# Reading a Helical Minibinder Against a dUTP Diphosphatase

The target is dUTP diphosphatase from Calditrichota, an enzyme of the family that breaks down dUTP and so helps keep uracil out of DNA. The sequence used here may be one domain of the full protein. Every structure and every binding outcome below was computed; none was measured.

Target sequence: MKIRIYRKDKSVPLPERKTSRSVGLDVYAAETVVVRAGEVVLVPTGLIIESPPGYYFKIFIRSGFAVKYGVSLANDVGIVDEDYCGPEDEVKIALVRHYNPHNPQNDEPLIIEKGTRIAQIIFEKNALPDIEWDEQDSPDFAGKTRGGFGSTGLK

Starting design, a minibinder of 92 residues: GHDDDSEETRELRREVLRILYQIIDAIMEGDEIDEDDAEEFIRLVDAYVRSSGDADYVRRIIRIFRALAEKSDDPALRRLIADLEAIAAEHN

The two are predicted to dock like this:
């Protein structure tokens, strides 16, 4: 599958699988950023990506990076819609650095250097169904409550 | 050890961090490093290391400034690194 991509800075590698069986394509920081504990930053990737028709991609943090630096995606999973591919639609990684008072170095600056692998992207097919809500006057759809929020146990 | 640090030592560390972030902000914004901030920073780092014995803290600061040196041509940054290296060497 060919996917059109623009790269602002060709010194940063194109997204690529680390092994032939890896699910995600690794993406790199295009600029050095400094992150304080509790701060949210947008890390530029320098990429504009045109997903093929009927596709979008998700952004996930790399597990090793998340554990090493105490970071996660501020939005949990980035959703990059098919039409997010205009000339100013750079893919950015929203990182949050967690405050951890049990780590004595947590108040020190975190430096994420240009060229660091920070995230991975996965292309997914989307259905884009037309949704028409059929709003009901009663919640009594199935006649019994399933339960949720741990009502069936944690195991 | 570090667990025996006094409130005065903890205050020194807080002041070091405050100025460290001011210097980092100047670098990231493309501004010149304030010479008075740089001089005060070195004094406070030296005082902190003398009070705490925590030379590893200085080595971490050196690594931070070295990582940022590619973003700044300000000769004050190179002088800061050299002064910090001298403190780290003095307190092995």

## How the starting design sat

Two binder helices, helix 1 and helix 3, faced the target. The target's surface offered a greasy part, with Val34, Pro109 and Ile111, and an acidic part, with Asp107, Glu108 and, further along, Glu113.

On helix 1, the binder's Arg13 made salt bridges with the target's Asp107 and Glu108 and hydrogen-bonded to the backbone of Pro104. Leu17 lay against Asp107 and Glu108, Leu20 against Pro109, and Met28 against Val34. Ile24 touched both Val34 and Pro109. Tyr21 rested on Arg36 and Pro109 and hydrogen-bonded to the backbone of Asp107 and Glu108, while Asp25 paired with Arg36.

On helix 3, Tyr57 sat against Glu108, and Arg60 formed a salt bridge with Glu108 while covering Gln105. Ile64 met Pro109 and Ile111, Ala67 met Glu113, and Lys71 met Thr32.

## Helix 1, from the acidic loop to Val34

The first design carried Arg13Val, Leu20Val and Leu68Val. It was far less likely to bind, by the model, so the starting design remained the running best. Val13 had no lasting contact with the target, whereas Arg13 had reached Pro104, Asp107 and Glu108. Val20 still touched Pro109, and residue 68 kept only its marginal contacts, but Met28 lost its hold on Val34. The likeliest reason is the lost positive charge beside two acidic residues, though the three replacements were not separated.

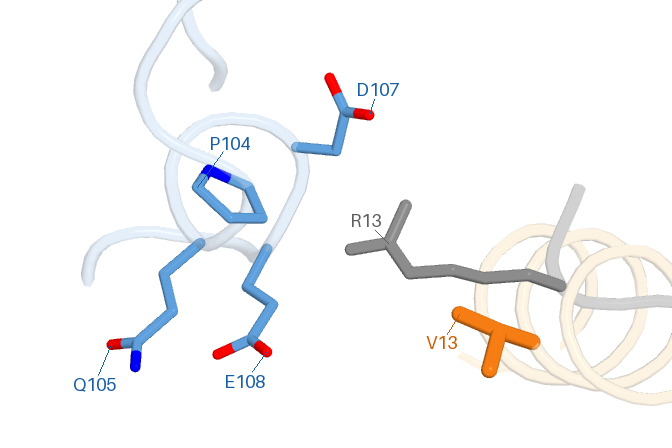
Close-up of Arg13Val, with the old side chain in gray, the new one in orange and the target's Pro104, Gln105, Asp107 and Glu108 in blue. Throughout, dashed lines are the polar contacts of just the one model drawn; the text goes by what most predictions agree on, which may be fewer bonds.

The second design combined Tyr21Trp, Ile24Val and Lys71Leu. It was a better predicted binder and became the running best. Trp21 kept Arg36 and Pro109, added packing on Val34 and Glu108, and kept a hydrogen bond to the backbone of Asp107 but not that of Glu108. Val24 held Val34 and let go of Pro109, and Leu71 still covered Thr32. The larger aromatic surface of Trp21 may have helped, but the gain belongs to the set.

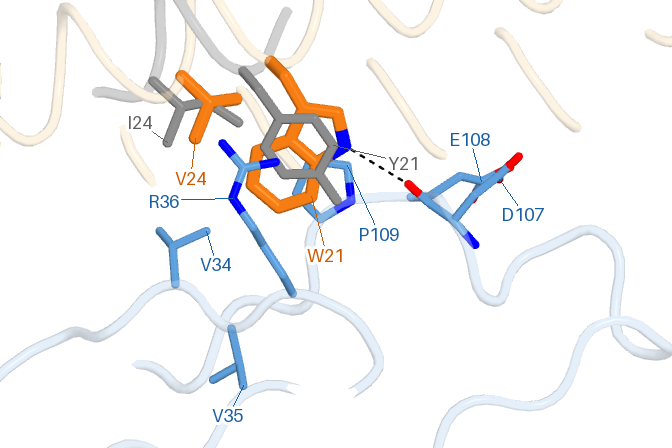
Close-up of Tyr21Trp and Ile24Val beside the target's Val34, Val35, Arg36, Asp107, Glu108 and Pro109.

## Helix 3, near Glu113 and Thr32

Leu17Val, Phe65Leu and Ala67Lys came together in the third design. By the model it was less likely to bind than the running best, which stayed in place. Val17 still touched Asp107, and residue 65 had no lasting target contact before or after. Lys67 actually gained contacts, a salt bridge with Glu113 and packing on Ile111, while Trp21 lost its packing on Glu108. The contacts do not explain the drop; an added salt bridge did not guarantee a better prediction.

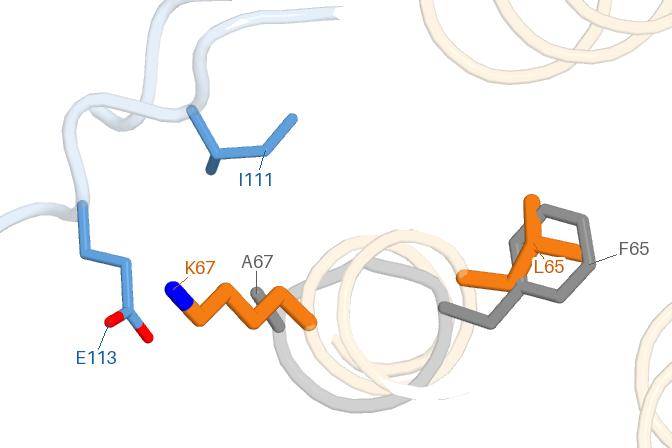
Close-up of Ala67Lys and Phe65Leu beside the target's Ile111 and Glu113.

The fourth design tried Met28Phe, Ile64Leu and Leu71Glu. It proved a far poorer predicted binder, and the running best was unchanged. Phe28 remained on Val34, and Leu64 remained on Pro109 and Ile111. Residue 71 changed most: Leu71 had packed on Thr32, but Glu71 made only marginal contact. Replacing a greasy side chain with a charged one there may have contributed, although the other two replacements cannot be cleared.

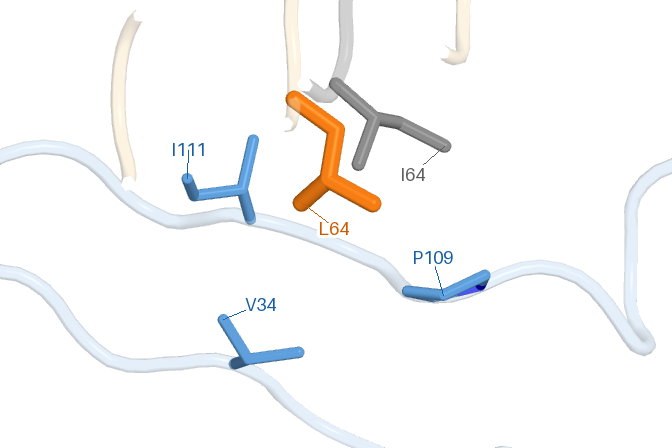
Close-up of Ile64Leu beside the target's Val34, Pro109 and Ile111.

## The edge at Asp107 and Glu108

In the fifth design the replacements were Glu15Arg, Leu17Val and Tyr57Phe. It was more likely to bind, by the model, and became the new running best. Arg15 made no lasting target contact, just like Glu15. Val17 kept Asp107, Phe57 kept Glu108, and Leu68 lost its packing on Ile111. The listed contacts therefore don't account for the gain. Swapping a negative charge for a positive one near an acidic surface could have helped at a distance, but that is only an inference.

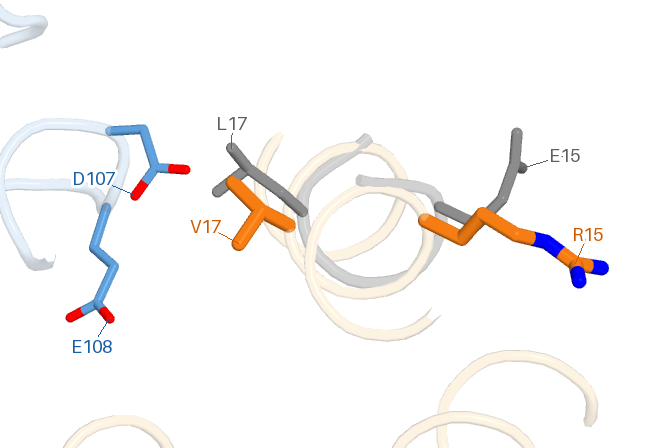
Close-up of Leu17Val and Glu15Arg beside the target's Asp107 and Glu108.

## Ala67 and positions away from the target

The sixth design held Asp34Ser, Arg59Glu and Ala67Lys. The model rated it about level with the running best, which was kept. Binder residues 34 and 59 had no lasting target contact in either version. Lys67 packed on Ile111 as well as Glu113, this time without a salt bridge, and Leu68 regained Ile111. These extra contacts brought no clear predicted benefit.

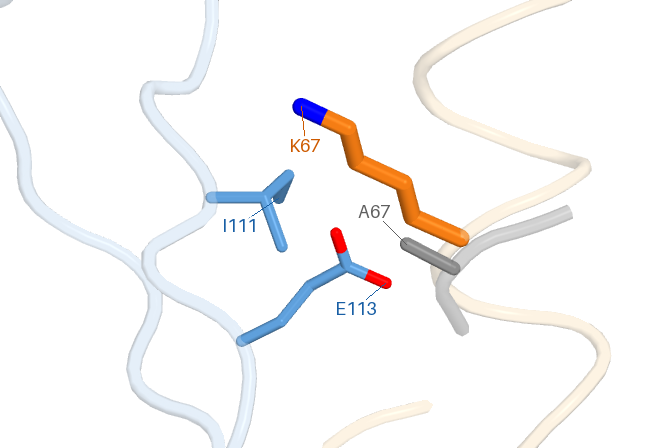
Close-up of Ala67Lys beside the target's Ile111 and Glu113.

Arg60Tyr, Ala67Leu and Leu71His made up the seventh design. It was far less likely to bind, by the model, and was not carried forward. No trustworthy placement on the target emerged, so its new contacts can't be read. What was at stake is clearer: Arg60 had paired with Glu108 and covered Gln105, Ala67 had met Glu113, and Leu71 had met Thr32. Tyrosine carries no positive charge to replace the Arg60 salt bridge, a plausible part of the loss.

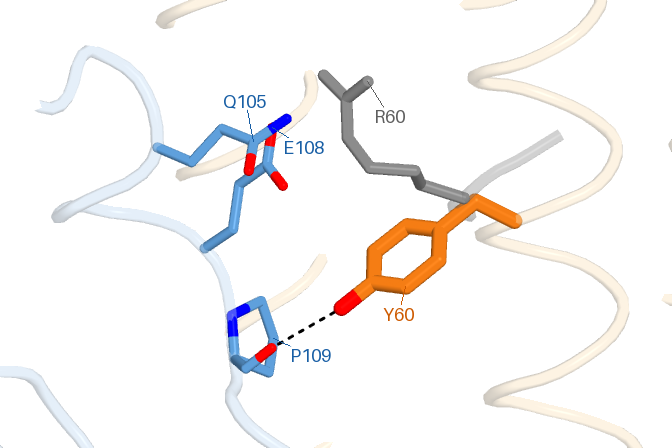
Close-up of Arg60Tyr beside the target's Gln105, Glu108 and Pro109.

The eighth design paired Ala67Lys with Val16Ala and Phe41Leu. Its predicted binding was much the same as the running best's, and the running best stood. Residues 16 and 41 lacked lasting target contacts throughout. Lys67 again touched both Ile111 and Glu113, and Leu68 again packed on Ile111. As before, more contact on this side did not translate into a better prediction.

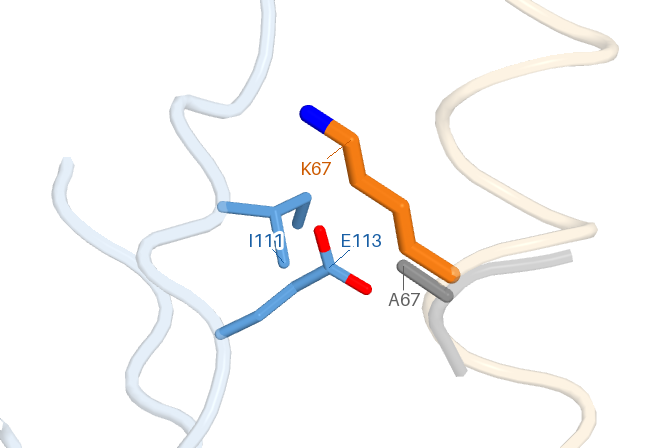
Close-up of Ala67Lys, made alongside Val16Ala and Phe41Leu, beside the target's Ile111 and Glu113.

## Arg13 and the acidic loop

The ninth design introduced Arg13Tyr, Phe57His and Leu71Tyr. It was a far poorer predicted binder, leaving the running best as it was. Yet many contacts survived. Tyr13 hydrogen-bonded to the backbone of Pro104 and to Glu108, His57 stayed on Glu108 and added a hydrogen bond, and Tyr71 did the same with Thr32. Missing were Arg13's salt bridges with Asp107 and Glu108, which neutral tyrosine could not supply. That loss may matter more than the added hydrogen bonds.

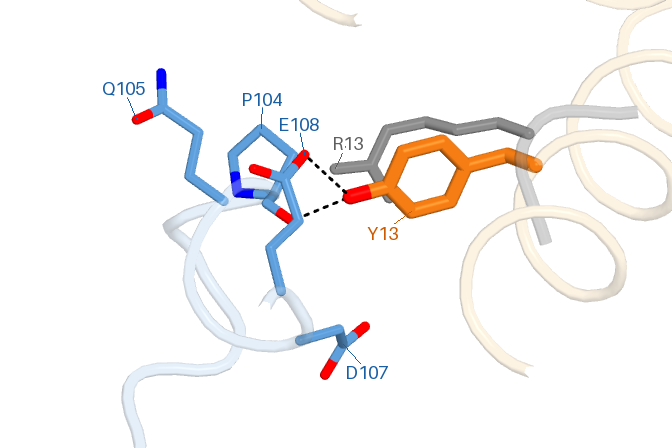
Close-up of Arg13Tyr beside the target's Pro104, Gln105, Asp107 and Glu108.

With Arg13Met, Leu68Asp and Leu71Asp, the tenth design was far less likely to bind, by the model, and the running best held. The prediction gave no dependable pose to compare. In the running best, Arg13 had held the acidic loop, Leu68 had made slight contact with Val34 and Ile111, and Leu71 had covered Thr32. Methionine removed a positive charge, and the aspartates put negative charge where greasy side chains had been; either could have hurt.

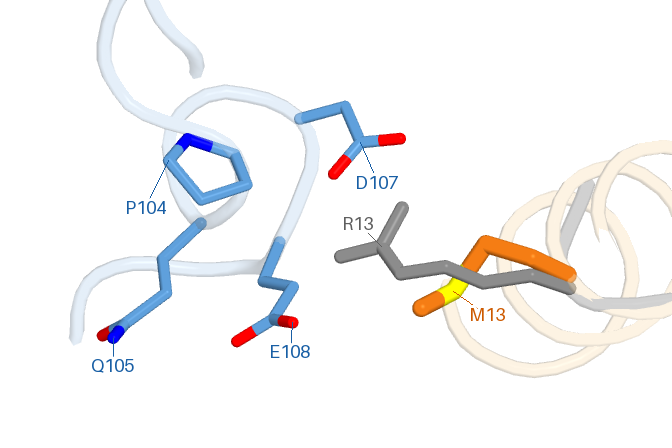
Close-up of Arg13Met, with the variant laid onto the earlier design's pose, beside the target's Pro104, Gln105, Asp107 and Glu108.

The eleventh design brought in Arg13Val, Val24Phe and Ile64Val. It, too, was a much poorer predicted binder, so nothing was carried forward. Its placement was too uncertain to read contacts from. Before the change, Arg13 had its salt bridges, Val24 lay on Val34, and Ile64 lay on Pro109 and Ile111. Loss of charge at position 13 is one candidate; the change in size at positions 24 and 64 is another.

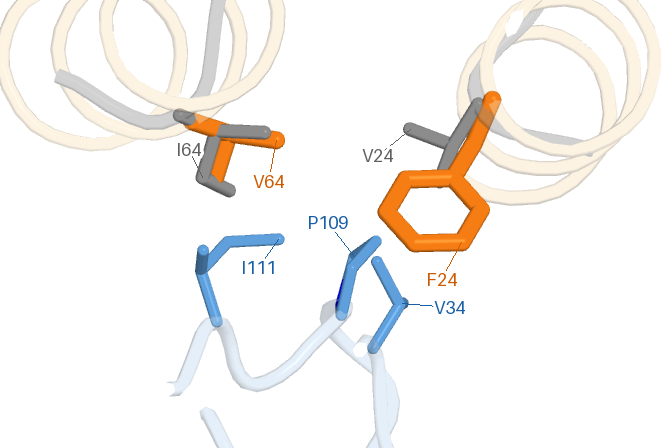
Close-up of Ile64Val and Val24Phe, with the variant laid onto the earlier design's pose, beside the target's Val34, Pro109 and Ile111.

Arg13Gln, Met28Ala and Phe57Leu formed the twelfth design. By the model, binding became far less likely, and the running best remained. Gln13 and Ala28 kept no lasting target contact, and Leu57 only grazed Glu108. Leu68 did gain packing on Ile111, but this did not offset the rest. Glutamine is polar yet uncharged, and alanine is much smaller than methionine, so contact was probably lost for different reasons at the two sites.

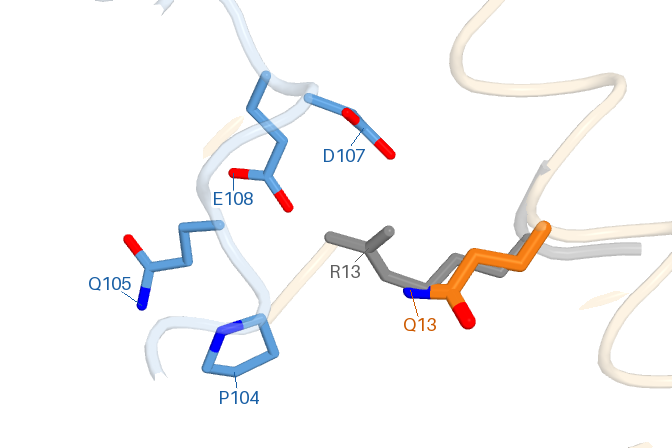
Close-up of Arg13Gln beside the target's Pro104, Gln105, Asp107 and Glu108.

The thirteenth design contained Arg13Pro, Val17Asp and Arg60Glu. It was far less likely to bind, by the model, and the running best was retained. No reliable pose was found. Arg13 and Arg60 had both paired with acidic target residues, and Val17 had packed on Asp107. The set removed two positive charges and added two negative ones facing Asp107 and Glu108, so repulsion is a reasonable inference.

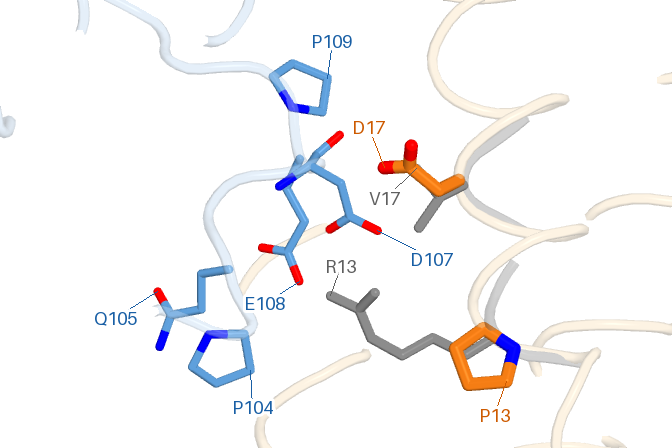
Close-up of Arg13Pro and Val17Asp, with the variant laid onto the earlier design's pose, beside the target's Pro104, Gln105, Asp107, Glu108 and Pro109.

## Phe57 and Arg60 opposite Glu108

Met28Leu, Phe57Met and Arg60Met were joined in the fourteenth design. It was a far poorer predicted binder than the running best, which did not change. Again the model settled on no clear placement. Previously Met28 had touched Val34, Phe57 had covered Glu108, and Arg60 had paired with Glu108 beside Gln105. Methionine at position 60 could not keep that charge pairing, which may be part of the cause.

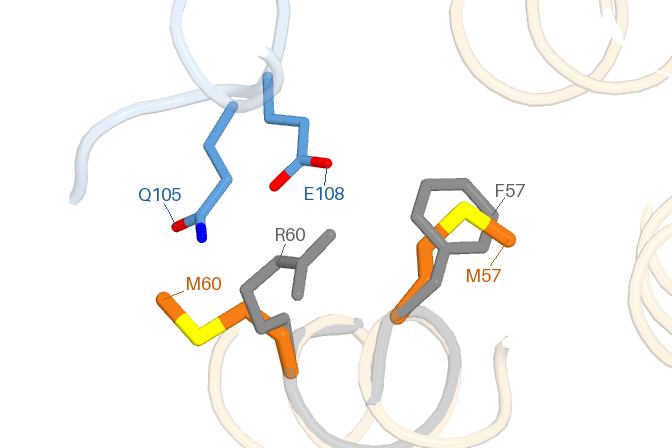
Close-up of Arg60Met and Phe57Met, with the variant laid onto the earlier design's pose, beside the target's Gln105 and Glu108.

The fifteenth design used Met28Gln, Phe57Trp and Arg60Lys. Its predicted binding was far worse, and the running best was kept. Gln28 still touched Val34, Trp57 stayed on Glu108 and gained a hydrogen bond, and Lys60 preserved the salt bridge with Glu108. However, position 60 lost its packing on Gln105, and Leu71 lost Thr32. These losses look modest beside so large a drop, so the contacts explain it only in part.

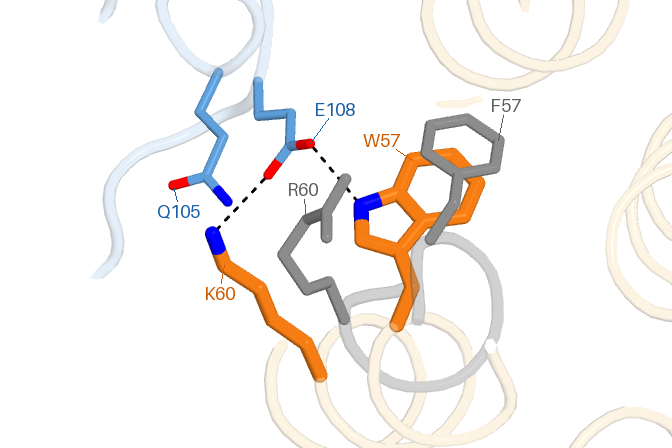
Close-up of Arg60Lys and Phe57Trp beside the target's Gln105 and Glu108.

## The greasy center at Pro109 and Ile111

The sixteenth design placed Leu20Arg, Ile64Arg and Leu68Asn on the binder. It was far less likely to bind, by the model, and the running best stood. No convincing pose resulted. Leu20 had packed on Pro109, Ile64 on Pro109 and Ile111, and Leu68 had lightly touched Val34 and Ile111. Charged arginines are poorly suited to replacing greasy side chains against a greasy surface, a likely contributor here.

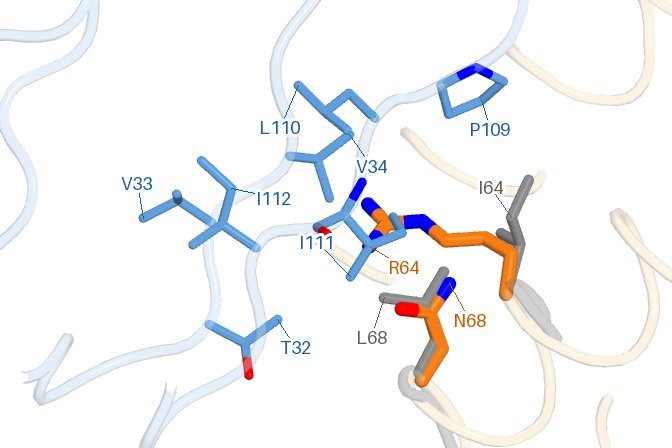
Close-up of Ile64Arg and Leu68Asn, with the variant laid onto the earlier design's pose, beside the target's Thr32, Val33, Val34, Pro109, Leu110, Ile111 and Ile112.

## The overall best and what this target wants

The overall best was the fifth design, a better predicted binder than the start. It carried Glu15Arg, Leu17Val, Tyr21Trp, Ile24Val, Tyr57Phe and Lys71Leu.

Final design: GHDDDSEETRELRRRVVRILWQIVDAIMEGDEIDEDDAEEFIRLVDAYVRSSGDADFVRRIIRIFRALAELSDDPALRRLIADLEAIAAEHN

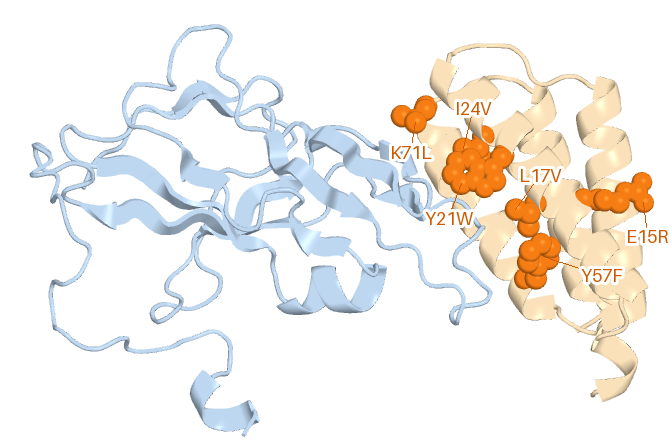
The whole final complex, with the target in pale blue, the binder in pale orange and the side chains that differ from the start as orange spheres.

The predictions favored positive charge opposite the target's acidic loop. Arg13 and Arg60 carried that job, and every design that replaced either one fared far worse, even when lysine kept the salt bridge at position 60. Other replacements always came along, so the evidence is strong in pattern but not isolated.

They also favored greasy side chains at positions 20, 24, 28 and 64, facing Val34, Pro109 and Ile111. Shape may matter as well, since some greasy substitutes there appeared in failing sets. Trp21 and Phe57 belonged to improving sets, as did Leu71 against Thr32; polar or acidic replacements at 71 appeared only in much poorer ones. Valine at 17 appeared in both a better and a worse set, so its own effect is unsettled. Asp25, paired with Arg36, was never tested.

What the predictions advise against is acidic residues facing Asp107 and Glu108, and charge in the greasy center. They also caution against counting contacts: Lys67 added them without a predicted gain.